# Minibinder swaps against a Campylobacter DUF1090 family protein

Target, a DUF1090 family protein from Campylobacter: MKFVIFLLCTLSFSFANECEEKILKLEKELEYAKKYDNEFKARDLENAITTLKTKCKDNPNYYKELLQIKQDKLIKIEALERDLDALSDNQDSMSKAEYKFKKEKLKLQKDSLKQELKALELY

Starting binder: DKEVEKLLEEVEKNPRVGDAFKEILKEARKAIKGAKIDELNLVDLMIDLVDAKEVLADDDSSKKDIQFALNKVLIDLADVLEKAAQQ

Predicted complex (target, then binder):
């Protein structure tokens, strides 16, 4: 309760667009990285903030569009997780080799989407 | 949203997470259950929870790496809860 309310008070960005909100979040992360003497993360965050400010100046909807791309990939990962659960529930109806092949195929698809999400990270 | 709850619980129960962070996560989980949240606002929280889970599972992660990952989660939680309160 107290710490959640404290964090809300420090973020004060009512009616901010997604670009402004993300920049403020990164600036807060930078503040913590400096506070905890995390020099490499602080430098990475400074670079990310500069990059995001530039992209958002050129396109005010940049971060909203990026969030929509990330959301689509998360939805696909969740569907693959449901497919993996369904495969596991049906493994008795197939050979071990067939199960392993189908499981590995779904895992590779999921891992590819996770790598795409990681590539979209600003830092 | 059910995936967010699962990830929050997994992070909260990890023994490498300090008690103060566990208490914050417990309070945040209660607040999220009572809130109506736009799924687009959960995107960064979900990604940062997955990252935190991976950092916590990696024995080579330093205390600073863990602190950084958890702080990202807390900042995302505050953002999500603030937006939920504005609805």
């Amino acid at each position: 309760m107290k710490f959640v309310i404290f964090l809300l008070c420090t973020l004060s960005f009512s009616f901010a667009n997604e670009c402004e909100e993300k920049i403020l979040k990164l600036e807060k992360e930078l503040e913590y990285a400096k506070k905890y003497d995390n020099e490499f993360k602080a430098r990475d965050l400074e670079n990310a903030i500069t990059t995001l400010k530039t992209k958002c100046k050129d396109n005010p909807n940049y971060y909203k569009e990026l969030l929509q791309i990330k959301q689509d990939k998360l939805i696909k990962i969740e569907a693959l997780e449901r497919d993996l659960d369904a495969l596991s529930d049906n493994q008795d109806s197939m050979s071990k080799a067939e199960y392993k092949f189908k499981k590995e195929k779904l895992k590779l698809q999921k891992d590819s989407l996770k790598q795409e999400l990681k590539a979209l990270e600003l830092y | 949203d059910k995936e967010v709850e699962k990830l929050l619980e997994e992070v909260e129960k990890n023994p490498r997470v300090g008690d103060a962070f566990k208490e914050i996560l417990k309070e945040a989980r209660k607040a999220i259950k009572g809130a109506k949240i736009d799924e687009l606002n959960l995107v960064d929280l979900m990604i940062d929870l997955v990252d935190a889970k991976e950092v916590l599972a990696d024995d080579d992660s330093s205390k600073k790496d863990i602190q950084f990952a958890l702080n990202k989660v807390l900042i995302d939680l505050a953002d999500v809860l603030e937006k939920a309160a504005q609805q």

All structures and binding outcomes here came from prediction, and none was measured.

## 1. L40->S

Once L40->S was introduced, the mutant was predicted to bind far more weakly than the starting design, which remained the current lead. L40, on binder helix 3, had packed against target L67 and Q68. With serine, the complex could not be modelled reliably. A small polar side chain probably could not replace leucine's nonpolar surface.

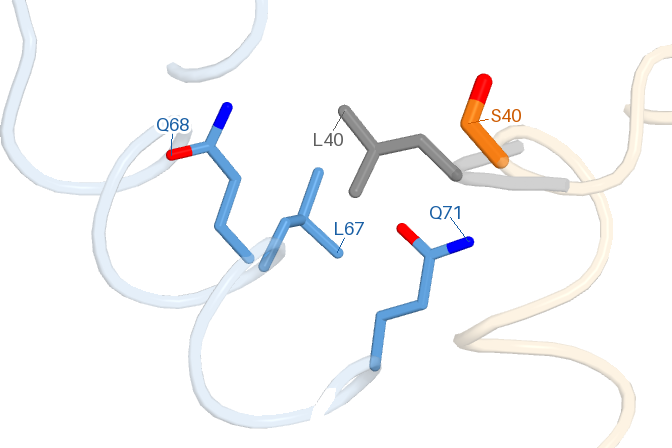
L40->S near target L67, Q68 and Q71, with the old side chain gray, the new one orange and target residues blue. The close-ups each come from a single predicted structure, whose polar contacts are dashed; some don't hold up in repeat predictions, and the text doesn't count them.

## 2. M46->K + F68->M

Consider M46->K + F68->M. Relative to the current lead, predicted affinity was raised, and both swaps were carried forward. On helix 3, K46 kept methionine's packing against target L74 and added a salt bridge to target E78, a combination that suits lysine's hydrocarbon stem and charged tip. On helix 4, F68 had rested against target K41, L45 and Y123, whereas the flexible M68 met target Y32 and A33. Either swap, or both, could have been responsible.

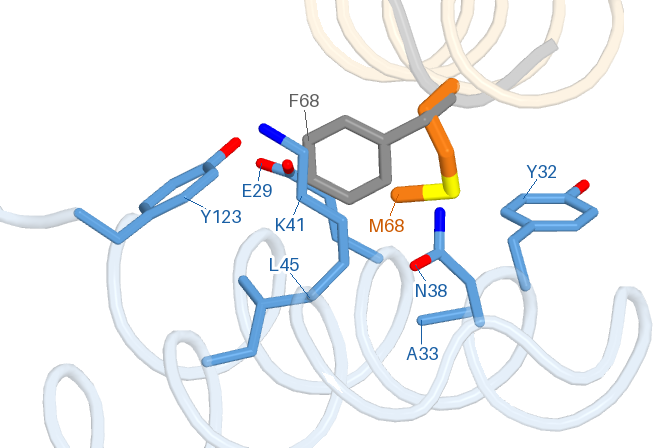
F68->M among target E29, Y32, A33, N38, K41, L45 and Y123.

## 3. I47->T + Q86->A

The computed binding outcome for I47->T + Q86->A, against the current lead, was a large loss, and neither swap was kept. I47 on helix 3 had packed against target K70 and L74, while Q86 near the binder's C-terminus had only grazed target S14. The mutant had no dependable docking. The smaller, more polar threonine was the likelier cause, though the pairing left that unproven.

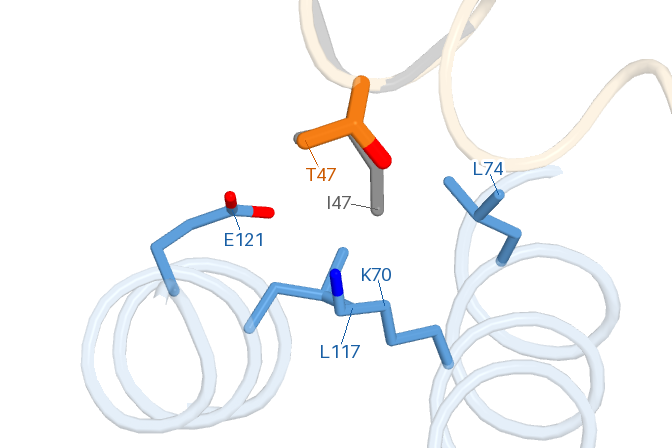
I47->T laid onto the earlier design's pose, with target K70, L74, L117 and E121.

## 4. E82->I

With E82->I in place, the modelled binder became much weaker, and the swap was dropped. E82 on helix 4 had hydrogen-bonded to the backbone of target F13, which an isoleucine side chain cannot do. Losing that bond may have mattered, but with no reliable structure for the mutant, the size of the effect was hard to explain.

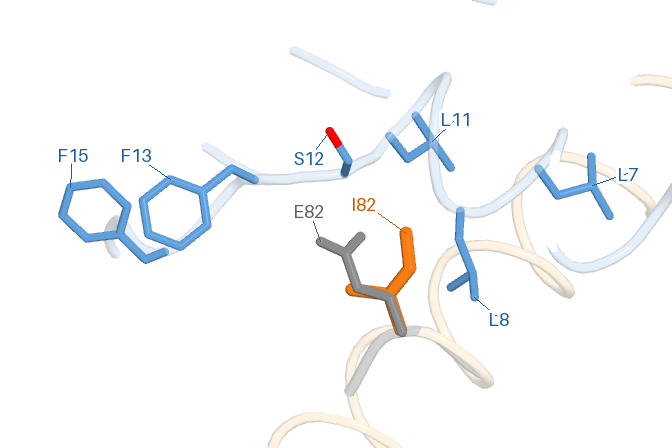
E82->I near target L7, L8, L11, S12, F13 and F15.

## 5. V43->A

Consider V43->A. Expected affinity fell far below that of the current lead, so valine stayed. V43 on helix 3 had nestled among target L67, K70, Q71 and L74, and alanine only brushed these residues. Trimming valine's branches apparently left this patch underfilled.

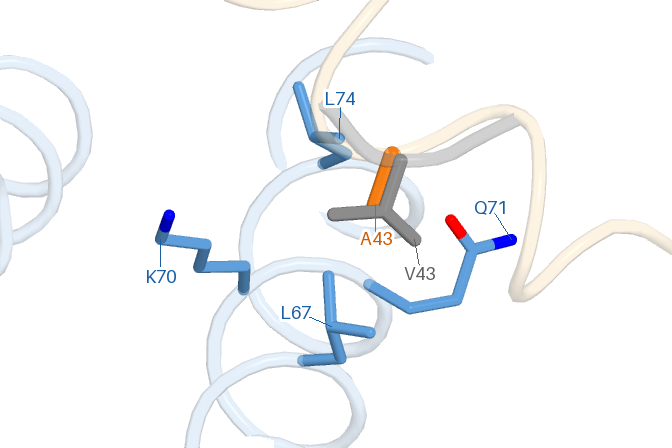
V43->A among target L67, K70, Q71 and L74.

## 6. I47->W + I75->D

For I47->W + I75->D, the predicted result was a large loss against the current lead, which stood. I47 had contacted target K70 and L74, and I75 on helix 4 had lain across target K25, K28, E29 and Y32. No trustworthy complex emerged. Tryptophan may have been too bulky, or aspartate may have been repelled by target E29, and the effects could not be separated.

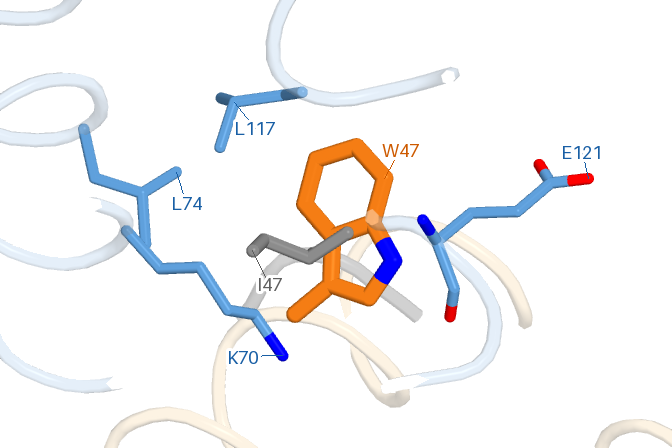
I47->W near target K70, L74, L117 and E121.

## 7. V43->Y + D44->M

Once V43->Y + D44->M was introduced, the binder was predicted to be far weaker, and both swaps were discarded. V43 had filled the patch between target L67 and L74. Its neighbour D44 had formed salt bridges with target K22, K25 and K70 and a hydrogen bond to target Y63. The mutant docked differently, with Y43 against target Y32 and M44 against target K25, K28 and E29. Added bulk, lost charge or both may have displaced helix 3.

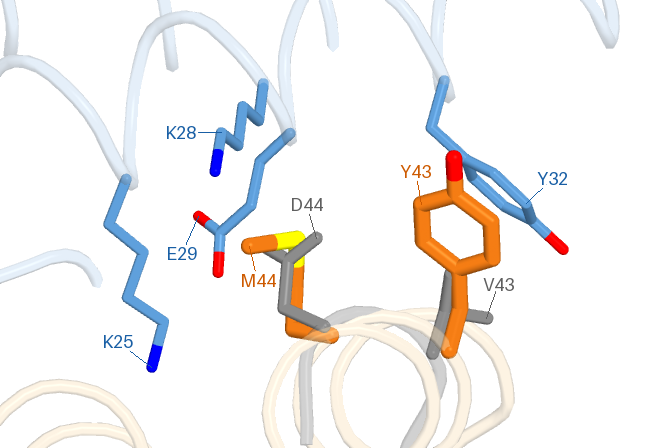
V43->Y + D44->M with target K25, K28, E29 and Y32, the old binder laid onto the new pose.

## 8. I75->Y

Consider I75->Y. Computed affinity was sharply lowered relative to the current lead, and the swap was not kept. Isoleucine had packed across target K25, K28, E29 and Y32, whereas tyrosine packed only on K25 and hydrogen-bonded to E29. The binder shifted, and its D44 lost the salt bridge to target K25. The large ring seemed a poor fit for isoleucine's space.

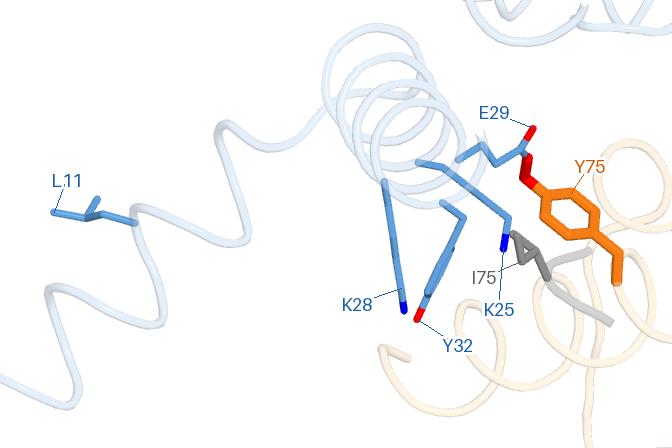
I75->Y near target L11, K25, K28, E29 and Y32.

## 9. I75->Q

The modelled binding outcome for I75->Q was a large loss, leaving the current lead unchanged. Glutamine held no lasting contact with the target, so nothing at this position replaced isoleucine's packing. As the binder moved, its V43 left target L67 and its D44 left target K22. A new salt bridge from binder E54 to target K110 apparently did not compensate.

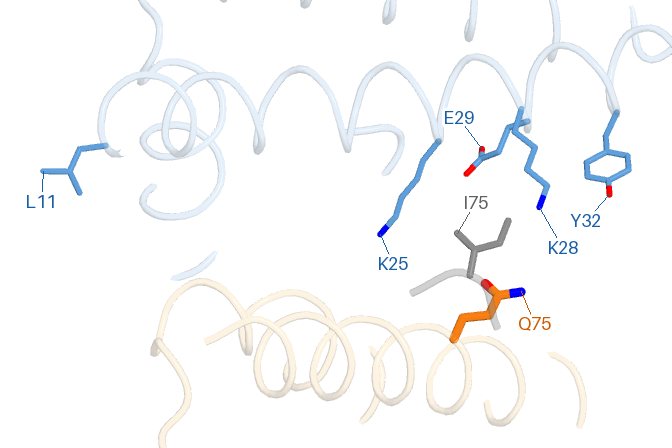
I75->Q near target L11, K25, K28, E29 and Y32.

## 10. K46->M + Q67->H

With K46->M + Q67->H introduced, predicted binding became weaker, and neither swap was retained. Restoring methionine preserved the packing on target L74 but removed the salt bridge to target E78. On helix 4, H67 packed against target Y36, which glutamine had only skimmed. The missing charge pair was a plausible cause, although histidine could have contributed.

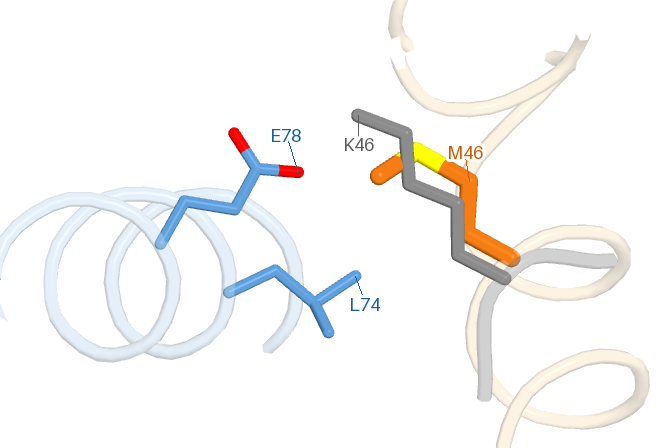
K46->M beside target L74 and E78.

## 11. D76->E + Q86->S

Consider D76->E + Q86->S. Relative to the current lead, expected affinity was greatly lowered, so the pair was dropped. E76 on helix 4 kept aspartate's salt bridge to target K25, while S86 lost glutamine's faint contact with target S14. The binder shifted, separating its D44 from target K22 and K25. Glutamate's extra length may have disturbed the arrangement around K25, but this mutant did not isolate it.

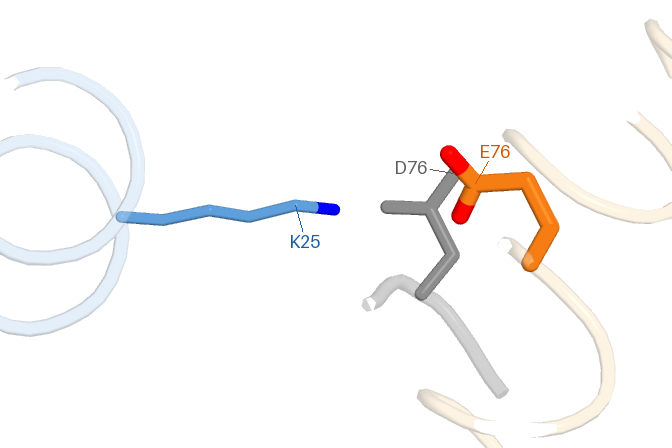
D76->E beside target K25.

## 12. D76->E + E82->I

The predicted outcome for D76->E + E82->I was a large loss in binding, and the current lead stayed. D76 had paired with target K25, and E82 with the backbone of target F13. The mutant could not be placed on the target with confidence. Since E82->I alone had done the same, this said little about glutamate at 76.

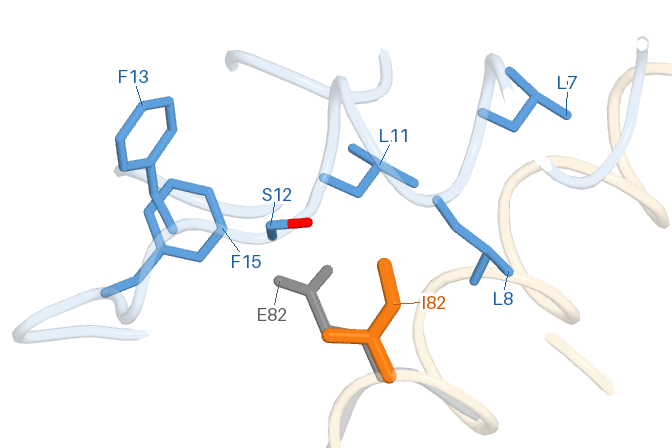
E82->I near target L7, L8, L11, S12, F13 and F15.

## 13. E39->M + K46->R

Once E39->M + K46->R was introduced, the modelled binder became weaker, and both swaps were set aside. On helix 3, M39 only grazed target Q71, as glutamate had. R46 reproduced lysine's packing on target L74 and its salt bridge to target E78. Elsewhere, binder K72 stopped packing on target Y123. The contacts at the swapped positions did not explain the decline.

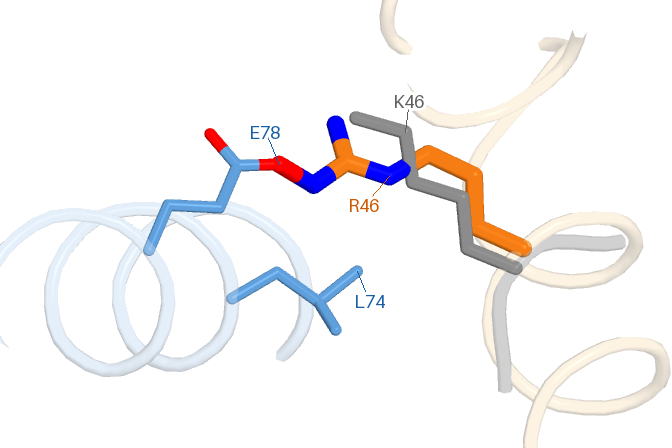
K46->R beside target L74 and E78.

## 14. I75->K

Consider I75->K. Predicted affinity was neither clearly raised nor lowered, and the current lead kept its isoleucine. Lysine exchanged the packing across target K25, K28, E29 and Y32 for a salt bridge to E29. The binder shifted, with contact changes much like those seen for glutamine. The added charge pair may therefore have offset the lost packing, as the neutral replacements had not.

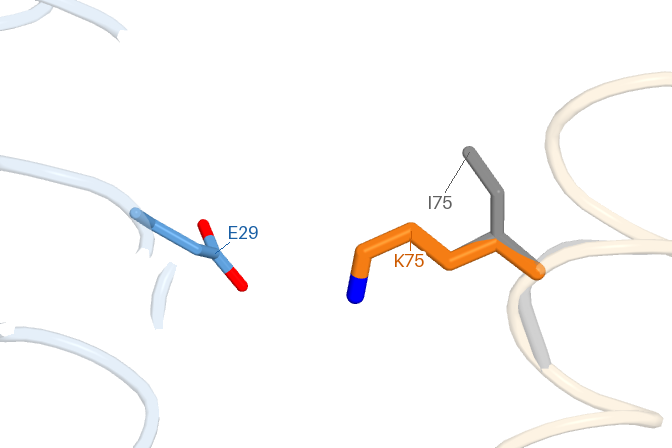
I75->K with target E29, the old binder laid onto the new pose.

## 15. K72->R

The computed binding outcome for K72->R, against the current lead, was a wash, so lysine stayed. Like K72 on helix 4, arginine packed on target E29 and Y123 and hydrogen-bonded to Y123. It added a salt bridge to target E29 but also brought its positive charge near target K41. Attraction and repulsion may have roughly cancelled.

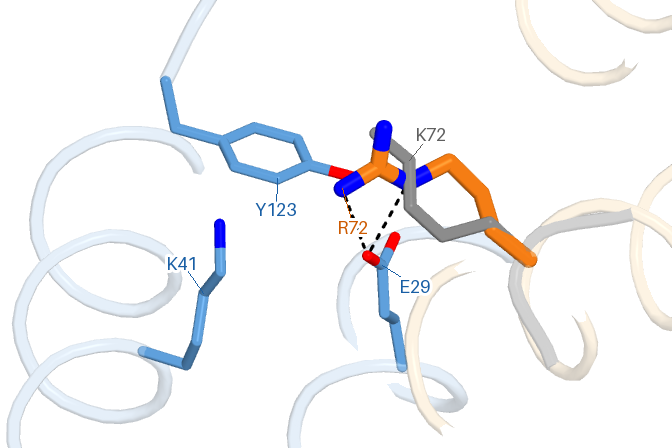
K72->R among target E29, K41 and Y123.

## 16. I47->N

With I47->N in place, the binder was expected to be far weaker, and the swap was discarded. The polar asparagine replaced a side chain that had packed on target K70 and L74, and no reliable docking was found. This single swap suggested that nonpolar packing at 47 mattered, consistent with the paired mutants carrying threonine or tryptophan there.

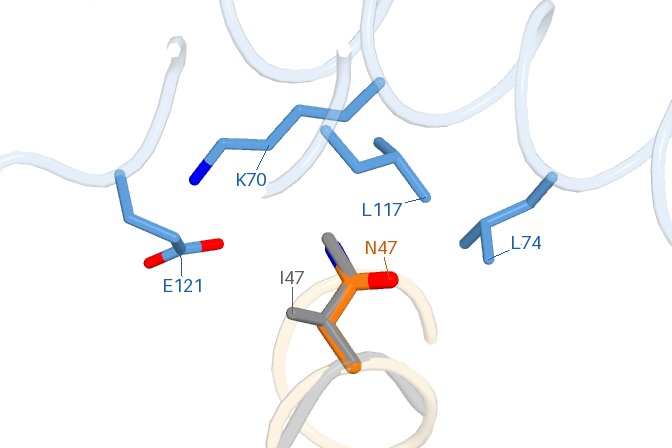
I47->N laid onto the earlier design's pose, with target K70, L74, L117 and E121.

## 17. D44->W

Consider D44->W. Modelled affinity dropped steeply relative to the current lead, and aspartate was retained. Tryptophan packed against target E21, K22, K25, Y63 and L67 and still hydrogen-bonded to Y63, but the salt bridges to target K22, K25 and K70 were gone. The binder shifted, taking its L40 off target L67 and Q68. Broad packing seemed a poor substitute for a compact negative charge among lysines.

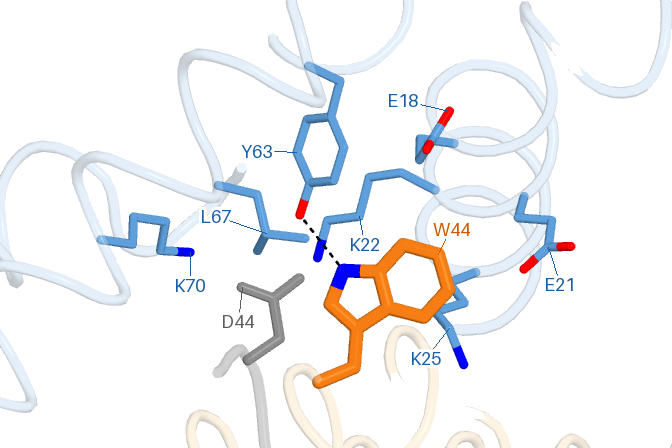
D44->W among target E18, E21, K22, K25, Y63, L67 and K70.

## 18. N71->I

The predicted binding outcome for N71->I, against the current lead, was a large gain, and the swap was carried forward. N71 on helix 4 had packed on target Y32 alone, whereas isoleucine engaged both Y32 and Y36. A branched hydrocarbon probably suited these aromatic rings better than a polar amide, even though binder I75 gave up its own contact with target Y32.

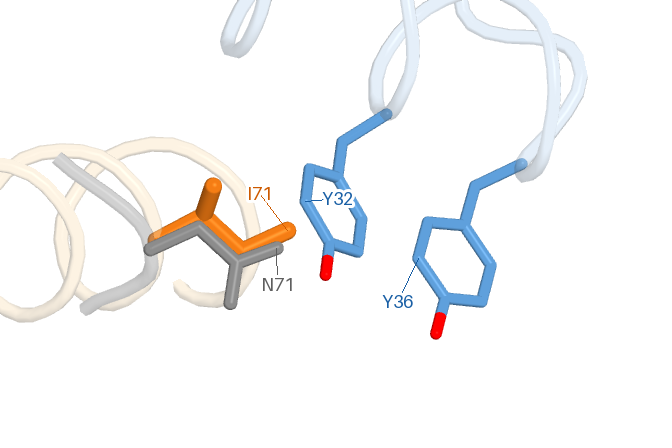
N71->I beside target Y32 and Y36.

## Final design

The best design overall carried M46->K + F68->M + N71->I. It had a confidently modelled interface and was predicted to bind far better than the starting design.

Final binder: DKEVEKLLEEVEKNPRVGDAFKEILKEARKAIKGAKIDELNLVDLKIDLVDAKEVLADDDSSKKDIQMALIKVLIDLADVLEKAAQQ

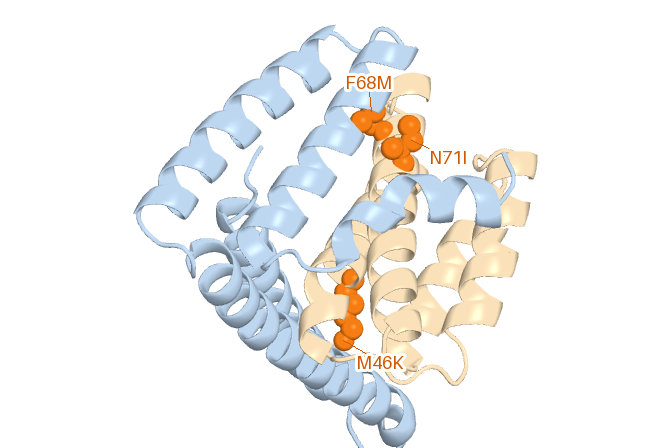
The whole final complex, with the target pale blue, the binder pale orange and the side chains that differ from the start as orange spheres.

## What this target wanted from a binder

On binder helix 3, the predictions favored aliphatic side chains at L40, V43 and I47, covering the target helix from L67 to L74. They also favored a compact acid at 44, among target K22, K25 and K70. Lysine at 46 linked target L74 and E78, although its benefit was never separated from that of M68.

On binder helix 4, the clearest predicted gain came from isoleucine at 71, against target Y32 and Y36. Position 75 was best served by isoleucine for packing or lysine for pairing with target E29, and 72 accepted lysine or arginine. The predictions also supported keeping E82 and, less certainly, D76 beside target K25.

The changes to avoid, by these predictions, were small or polar replacements at 40, 43 and 47, bulky uncharged residues at 44, tyrosine or glutamine at 75, and isoleucine at 82. New contacts generally did not improve predicted binding when the binder shifted and lost its existing ones.